The target is a 2-hydroxychromene-2-carboxylate isomerase from Alphaproteobacteria, and the binder is an 86-residue minibinder.

Target sequence: MNKLPVWVFFNFRSPYCYLISKNLFTLCDDFDIEFVWRPLGGWTGRSPPERAKHKLPIARQDVARWCKRMNIPMNPPPITTDPTRAAAASFYAEQEGRLKEYIIETMKLEWSEGVDIGQTDAIETIAQLVGLDKTSLVAAADSADNHEKLTASAQDAEKMNVIGVPTLVIEDQIFWGNDRLDFVREELQARGAAKP

Starting binder: REFSDEEAYELLVGIMRLFDRVIEILGVKYVTPLFDLPGVGKSVSDLIALLKKDPDAVATVEIFYAGEDGFKKVPVKVSAAELARL

Folding the sequences together gives this model.
């Protein structure tokens, strides 16, 4: 095996995953790595509802500060947005070699444009934006096999002590947060993964 | 659909509590629901819209989980009455 695996635990509902989506793939540009894609559904790792109600305004303030610094829009999706269908469909996008574009355009549609990415018309829009067949992407979003893969991603997160998103894992090193990419780059450099 | 965030959130919380009960009964850590709901829609937002429009509506959501002998699925009924019992 020539490429160092980097596990990526990601949740399409998370505004922090929106933030990291802007720079995540620069790792692939600079380092000889392969992402092990582990998307989570919207019903994995949830806070109890009463705690979540208090955390949402705080997270919204924090993400707004990041968006201002990064000069990117923030237009939150409806509060009922469930990322599970988009996460299930991402396995088809990965199969078709479009995972990078899929992640970037889905998170932009959701967090820059305020779209409920759980809706079929949103998934069809994503297919058009990234050059995938609309019928196939929608079928992937509703595929029982892909929902099994989401369950498997959640099991992998548990086994690897991943408790939040976005999280990257390089062997025994766990990097949790949208703002840990500089440390990820240092680790990849130390492991000799930099491209010539 | 443009619902008030508070009304939609209350229904979402009810669904979350229902699925937490399912998790407890199944003895697992988490579940993955599939909202492919014939005659209703394809998302939890479609389910929430249905429950707001029709308090007598019942939808069946397929729940995926990791059992002792592999990945499994179980149907779960969702209705205003079921949510009220939680």
């Amino acid at each position: 095996m020539n490429k160092l695996p980097v596990w990526v635990f990601f949740n399409f509902r998370s505004p922090y995953c929106y933030l990291i989506s802007k720079n995540l793939f620069t790792l692939c540009d600079d380092f000889d790595i392969e992402f092990v894609w582990r998307p989570l559904g919207g019903w994995t790792g949830r806070s109890p509802p009463e705690r979540a109600k208090h955390k949402l305004p705080i997270a919204r303030q924090d993400v707004a500060r990041w968006c201002k610094r990064m000069n990117i829009p923030m237009n939150p999706p409806p509060i009922t947005t469930d990322p599970t269908r988009a996460a299930a469909a991402s396995f088809y996008a990965e199969q078709e070699g479009r995972l990078k574009e899929y992640i970037i355009e889905t998170m932009k549609l959701e967090w820059s444009e305020g779209v409920d990415i759980g809706q079929t018309d949103a998934i069809e829009t994503i297919a058009q934006l990234v050059g995938l067949d609309k019928t196939s992407l929608v079928a992937a979003a509703d595929s029982a096999d892909n929902h099994e893969k989401l369950t498997a991603s959640a099991q992998d997160a548990e086994k690897m002590n991943v408790i939040g998103v976005p999280t990257l894992v390089i062997e025994d090193q766990i990097f949790w947060g949208n703002d840990r990419l500089d440390f990820v780059r240092e680790e990849l450099q130390a492991r000799g993964a930099a491209k010539p | 659909r443009e619902f008030s965030d508070e009304e939609a959130y209350e229904l979402l919380v009810g669904i979350m509590r229902l699925f937490d009960r399912v998790i407890e009964i199944l003895g697992v850590k988490y579940v993955t629901p599939l909202f492919d709901l014939p005659g209703v829609g394809k998302s939890v937002s479609d389910l929430i819209a249905l429950l707001k429009k029709d308090p007598d509506a019942v939808a069946t959501v397929e729940i995926f989980y990791a059992g002792e002998d592999g990945f499994k699925k179980v149907p779960v009924k969702v209705s205003a009455a079921e949510l009220a019992r939680l």

The site has several patches. The binder's first helix lies against target W43, P49 and I79, while its second helix and the preceding loop meet target T80, D82, R85 and Q119. Its strands and a nearby loop face the target stretch from D142 to E158, which is mostly helical.

All structures and binding effects here are computed estimates, and only experiments could confirm them. Each trial makes substitutions in the binder and is compared with the reference, the best design up to that point.

Q: Would the Y30H, L34R variant be a stronger or a weaker candidate for binding the target?

A: Much stronger, by prediction, and it becomes the reference. On the first strand, binder R34 keeps leucine's packing against target D142 and H147 and adds a hydrogen bond to the backbone of D142. A long, positive side chain plausibly suits this acidic spot. In the nearby loop, binder H30 still touches target A154 but gives up tyrosine's packing and backbone hydrogen bond with target Q155. The individual contributions cannot be separated.

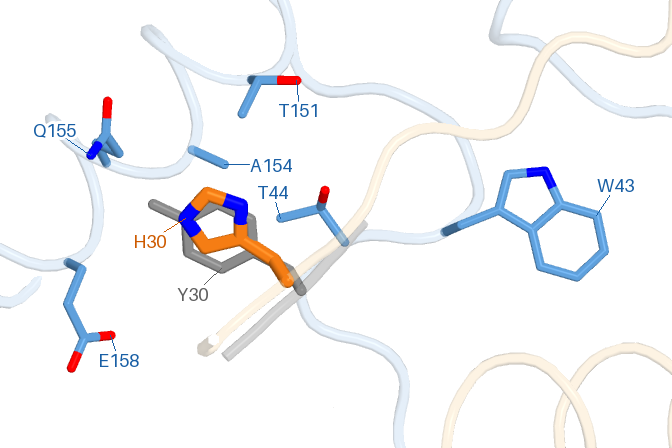
Y30H near target A154, Q155 and E158, with the old side chain gray, the new one orange and target residues blue. Only one of the repeated predictions is pictured each time, with dashes for its possible hydrogen bonds; the text goes by what most predictions agree on, which may be fewer bonds.

Q: I only have budget for variants that improve binding. Does Y9F with M16Q and F35Y qualify?

A: It qualifies; predicted binding goes up, and all three substitutions join the reference. In the first helix, binder F9 extends tyrosine's contact with target I79 to A52, K53 and L56, a largely nonpolar pocket. Binder Q16 keeps methionine's contacts with target W43 and P49, trades R46 for P48, and hydrogen-bonds to the backbone of E50. Binder Y35, in a loop, leaves target W43 and only grazes D82. The gains along the helix may outweigh the thinner packing around target W43.

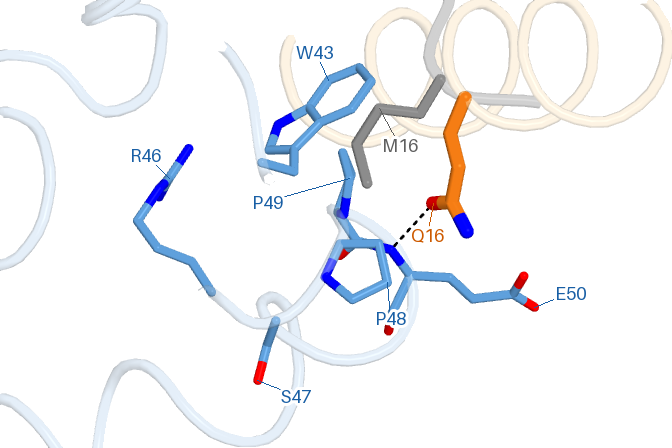
M16Q beside target W43, P48, P49 and E50.

Q: Would L12Y with F71L tighten or loosen the grip on the target?

A: Loosen it greatly, in the model. Binder Y12 exchanges leucine's contact with target P49 for W43, T80 and a hydrogen bond to D82, while its helix neighbors lose some packing. The larger ring may unsettle the helix. On the third strand, binder L71 retains target E148 and T151 but loses A152.

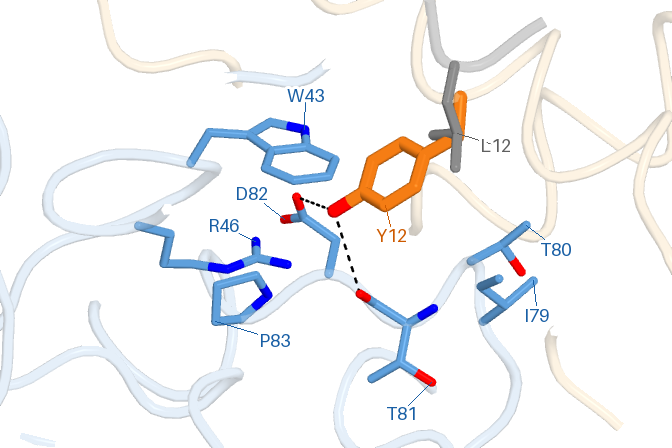
L12Y among target W43, T80 and D82.

Q: Is the E6R, F19Y variant a stronger or a weaker candidate?

A: Weaker, the prediction suggests. Binder E6, early in the first helix, forms a salt bridge with target K53, whereas arginine finds no lasting partner. Binder Y19 rests on target W43 just as phenylalanine does. Reversing the charge opposite a lysine is the more obvious suspect, though it is not tested alone.

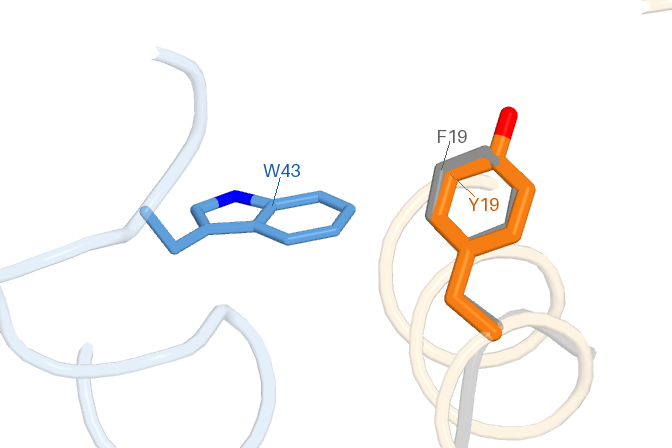
F19Y next to target W43.

Q: If I can only afford improvements, does E6R with K42R and F71N qualify?

A: It doesn't; predicted binding drops sharply. The salt bridge to target K53 disappears again. Binder R42, in a loop, keeps lysine's packing on target R85 and bridges to D142, but brings its positive charge close to R85. Binder N71 touches only target E148, losing T151 and A152. A small polar amide probably covers this helix face poorly.

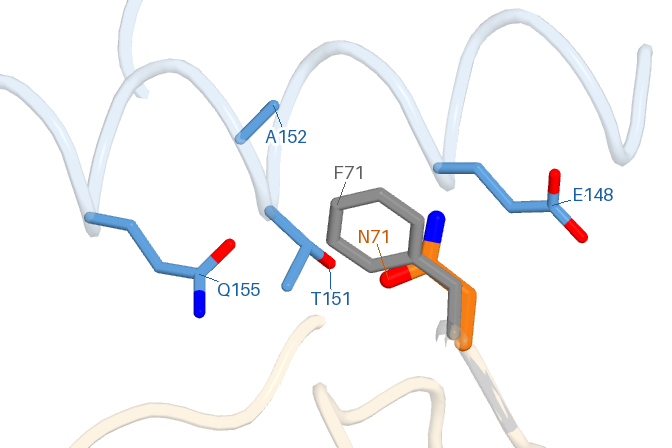
F71N facing target E148, T151 and A152.

Q: Would V13I with F71L tighten or loosen the grip?

A: Loosen it, by prediction. Binder I13, in the first helix, touches the same target residues as valine, P49 and E50. Binder L71 again falls short of target A152, and binder R34 loses contact with target A144. The visible losses lie on the strand side, which hints that the cost arises there.

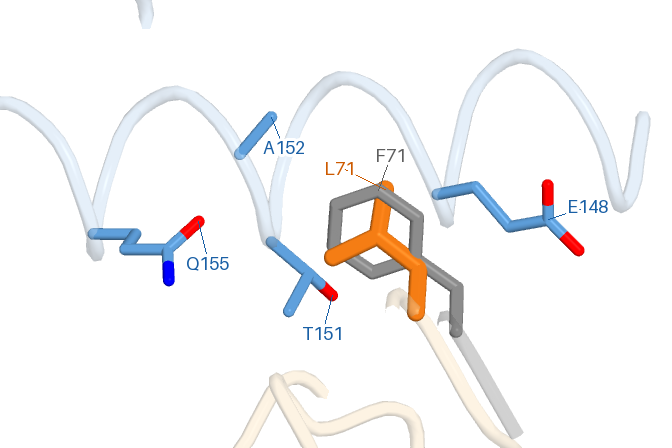
F71L facing target E148, T151 and A152.

Q: Would R1K with F9V make a stronger or a weaker candidate?

A: Neither; predicted binding seems equivalent, and the reference stays. Binder position 1 has no stable contact as either arginine or lysine. Binder V9 keeps target K53 and I79 but no longer reaches A52 or L56. Filling that whole pocket appears to be optional.

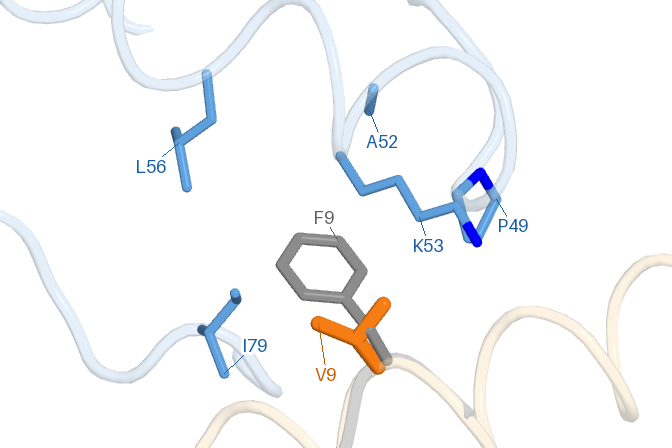
F9V near target A52, K53, L56 and I79.

Q: On a budget for better binders only, does V13F with F71S qualify?

A: It doesn't; modelled binding falls a long way. Binder F13 meets target P49 and E50 as valine does, but nearby Q16 loses target P48 and its hydrogen bond to the E50 backbone. Binder S71 retains only target E148. Crowding in the helix and lost nonpolar cover on the strand could both contribute.

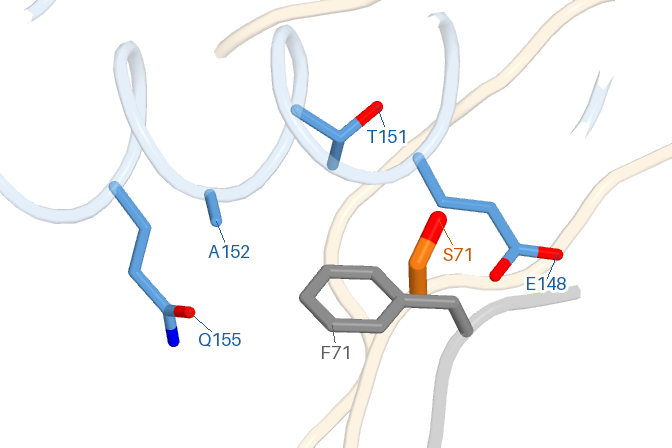
F71S facing target E148, T151 and A152.

Q: Would V13I with V44L tighten or loosen the grip?

A: Tighten it, in the model, and both substitutions enter the reference. Each adds a carbon without changing partners: binder I13 stays on target P49 and E50, and binder L44, in the second helix, stays on target D82. Elsewhere, binder I15 picks up target W43 as Q16 leaves it, and binder K42 bridges to target D142. A snugger fit is plausible, but the contacts do not say which substitution matters.

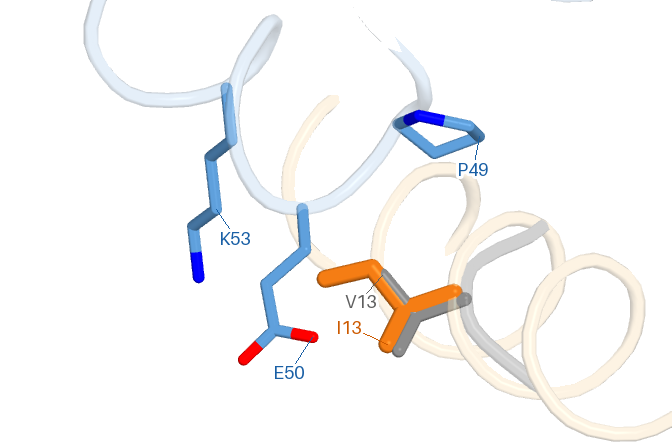
V13I beside target P49, E50 and K53.

Q: Is the D46L, F71L variant a stronger or a weaker candidate?

A: Far weaker, by prediction. In the reference, binder D46 in the second helix hydrogen-bonds to target Q119, which a leucine side chain cannot do, and binder F71 covers target E148, T151 and A152. The variant yields no reliable bound arrangement, so its new contacts cannot be described.

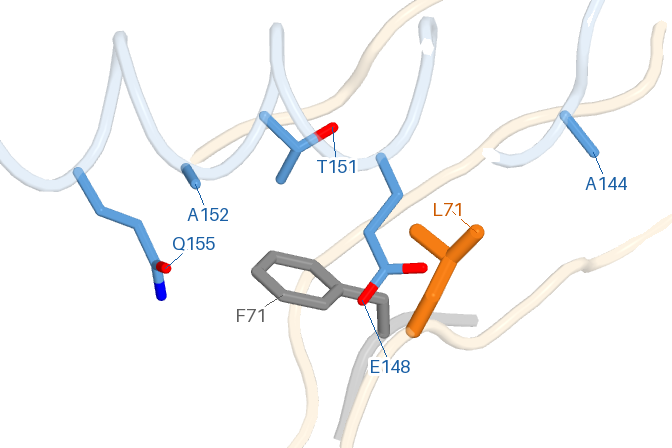
F71L with target E148, T151 and A152.

Q: With funds only for improvements, does E10W with H30M and F64H qualify?

A: It doesn't; computed binding goes down steeply. Binder position 10 has no steady partner before or after, and binder M30 touches target A154 as histidine does. On the second strand, binder F64 packs against target A144, H147 and E148, and H64 loses all of this. The smaller, more polar ring may be a poor substitute, although the first helix also sheds contacts.

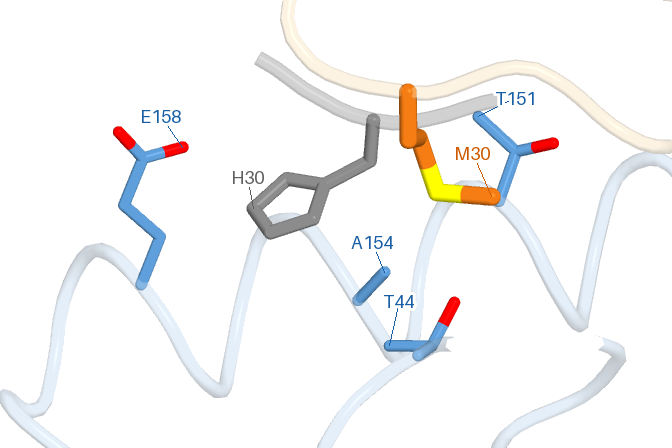
H30M near target T44, A154 and E158.

Q: Would I13Y with H30Q tighten or loosen the grip?

A: Loosen it markedly, the model suggests. Binder Y13 keeps target P49 but loses E50, and binder F9, L12 and I15 each give up some packing. Binder Q30 keeps target A154 and adds T44. As with phenylalanine, a ring at binder position 13 may be too bulky for the helix to sit well.

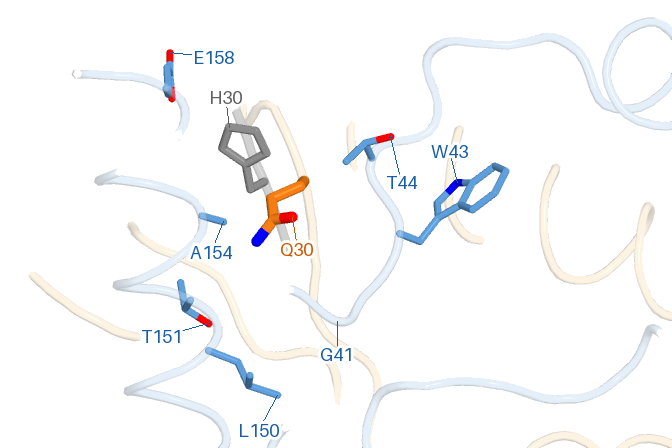
H30Q near target T44 and A154.

Q: Would L12A with Q16M make a stronger or a weaker candidate?

A: Weaker, by prediction. Binder L12 now lies between target P49 and I79, while alanine only brushes I79. Binder M16 packs against target W43, P49 and A52, but loses P48 and cannot make glutamine's hydrogen bond to the E50 backbone. Its added packing apparently does not make up for these losses.

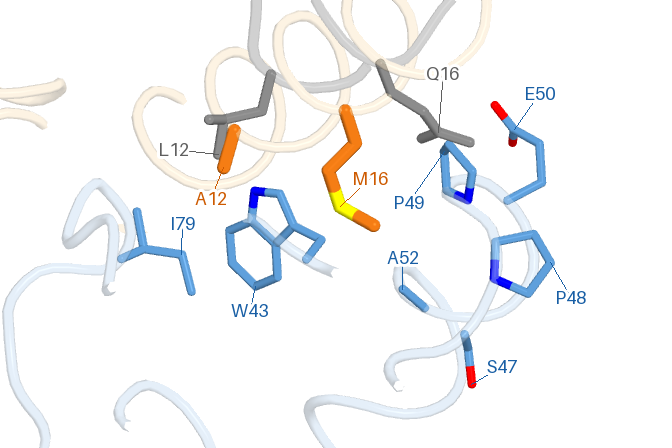
Q16M and L12A near target W43, P49, E50 and I79.

Q: I can only pay for stronger binding. Does L12R with K29R and F71L qualify?

A: It doesn't; predicted binding goes far down. Binder R12 packs on target I79 and hydrogen-bonds to its backbone, but loses P49 and sits near the target's R13 and R46, where repulsion is likely. Binder R29, in a loop, preserves lysine's salt bridge with target E158. Binder L71 once more misses target A152.

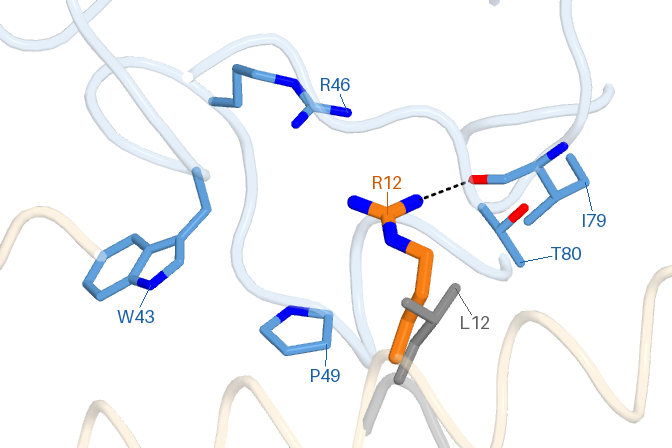
L12R near target R46, P49 and I79.

Q: Would F9Y with K42R and F71I tighten or loosen the grip?

A: Neither, in the model, so the reference is kept. Binder Y9 retains target K53, L56 and I79 but loses A52. Binder R42 preserves the bridge to target D142 and packs against it, despite the like charge of target R85 nearby. Binder I71 touches target E148 and T151, just as leucine does. Losing target A152 is therefore not always costly, and the contacts do not explain why this variant fares better than those carrying F71L.

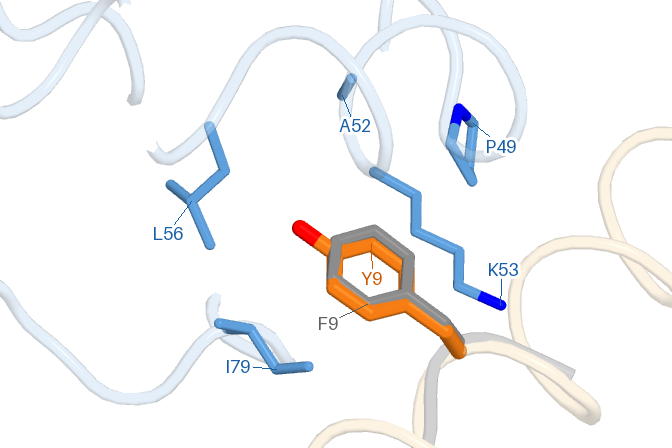
F9Y near target A52, K53, L56 and I79.

Q: Is the L12V, R34I variant a stronger or a weaker candidate?

A: Much weaker, by prediction. Binder V12 keeps target P49 but swaps I79 for W43 and T80, and binder Q16 loses its hydrogen bond to the target E50 backbone. Binder I34 still packs on target H147, but its side chain cannot hydrogen-bond to the backbone of target D142. Polar anchors thus vanish from separate patches, which may explain the size of the drop.

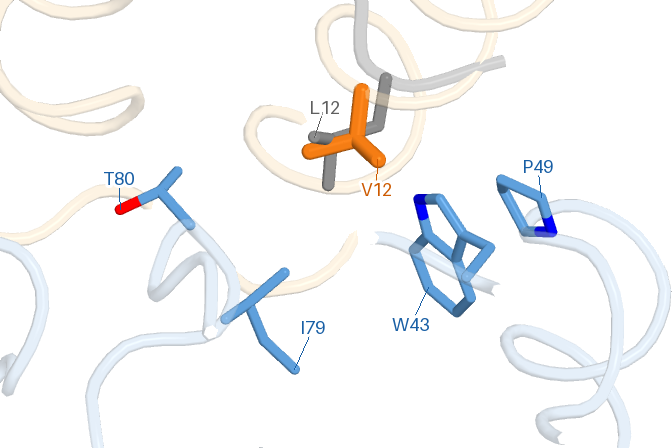
L12V among target W43, P49, I79 and T80.

Q: If my budget covers only gains in binding, does I13S with R34E qualify?

A: It doesn't; expected binding goes down. Binder S13 keeps target E50 but loses P49. Binder E34 gives up arginine's backbone hydrogen bond and its packing on target H147, and places a negative charge beside target D142. Nearby, binder T32 loses target L150 and T151, so repulsion may be displacing the strand.

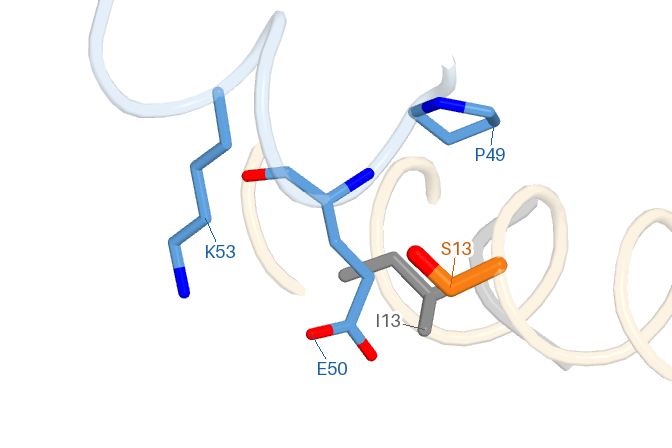
I13S beside target P49 and E50.

The best design overall carries Y9F, V13I, M16Q, Y30H, L34R, F35Y and V44L. It is predicted to bind far better than the starting design, with a confidently modelled interface.

Final binder: REFSDEEAFELLIGIQRLFDRVIEILGVKHVTPRYDLPGVGKSLSDLIALLKKDPDAVATVEIFYAGEDGFKKVPVKVSAAELARL

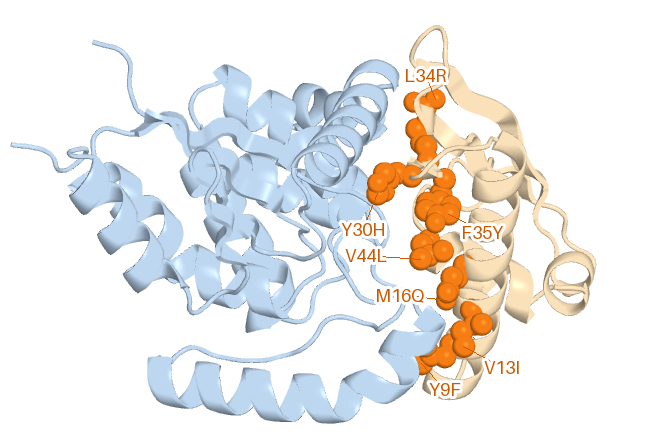
The final complex, with the target pale blue, the binder pale orange and side chains that differ from the start as orange spheres.

What this target wants must be inferred from combinations, since no substitution is tried alone. Along the binder's first helix, the predictions favor leucine at 12 between target P49 and I79, isoleucine or valine at 13, glutamine at 16 for the target E50 backbone, and glutamate at 6 opposite target K53. Binder position 9 tolerates phenylalanine, tyrosine or valine, while binder I15 and F19 cover target W43.

Along the target's D142 to E158 stretch, the predictions favor binder arginine at 34, histidine at 30, and phenylalanine at 64 and 71, with isoleucine at 71 tolerated in one combination. Positive side chains at binder 29 and 42 pair with target E158 and D142. Around the second helix, the favored design has binder L44 against target D82 and keeps hydrogen bonds from binder S43, S45 and D46 to target T80, D116 and Q119.

The predictions argue against replacing binder L12, putting rings at binder 13, placing leucine or small polar residues at binder 71, and setting like charges opposite target K53 or D142.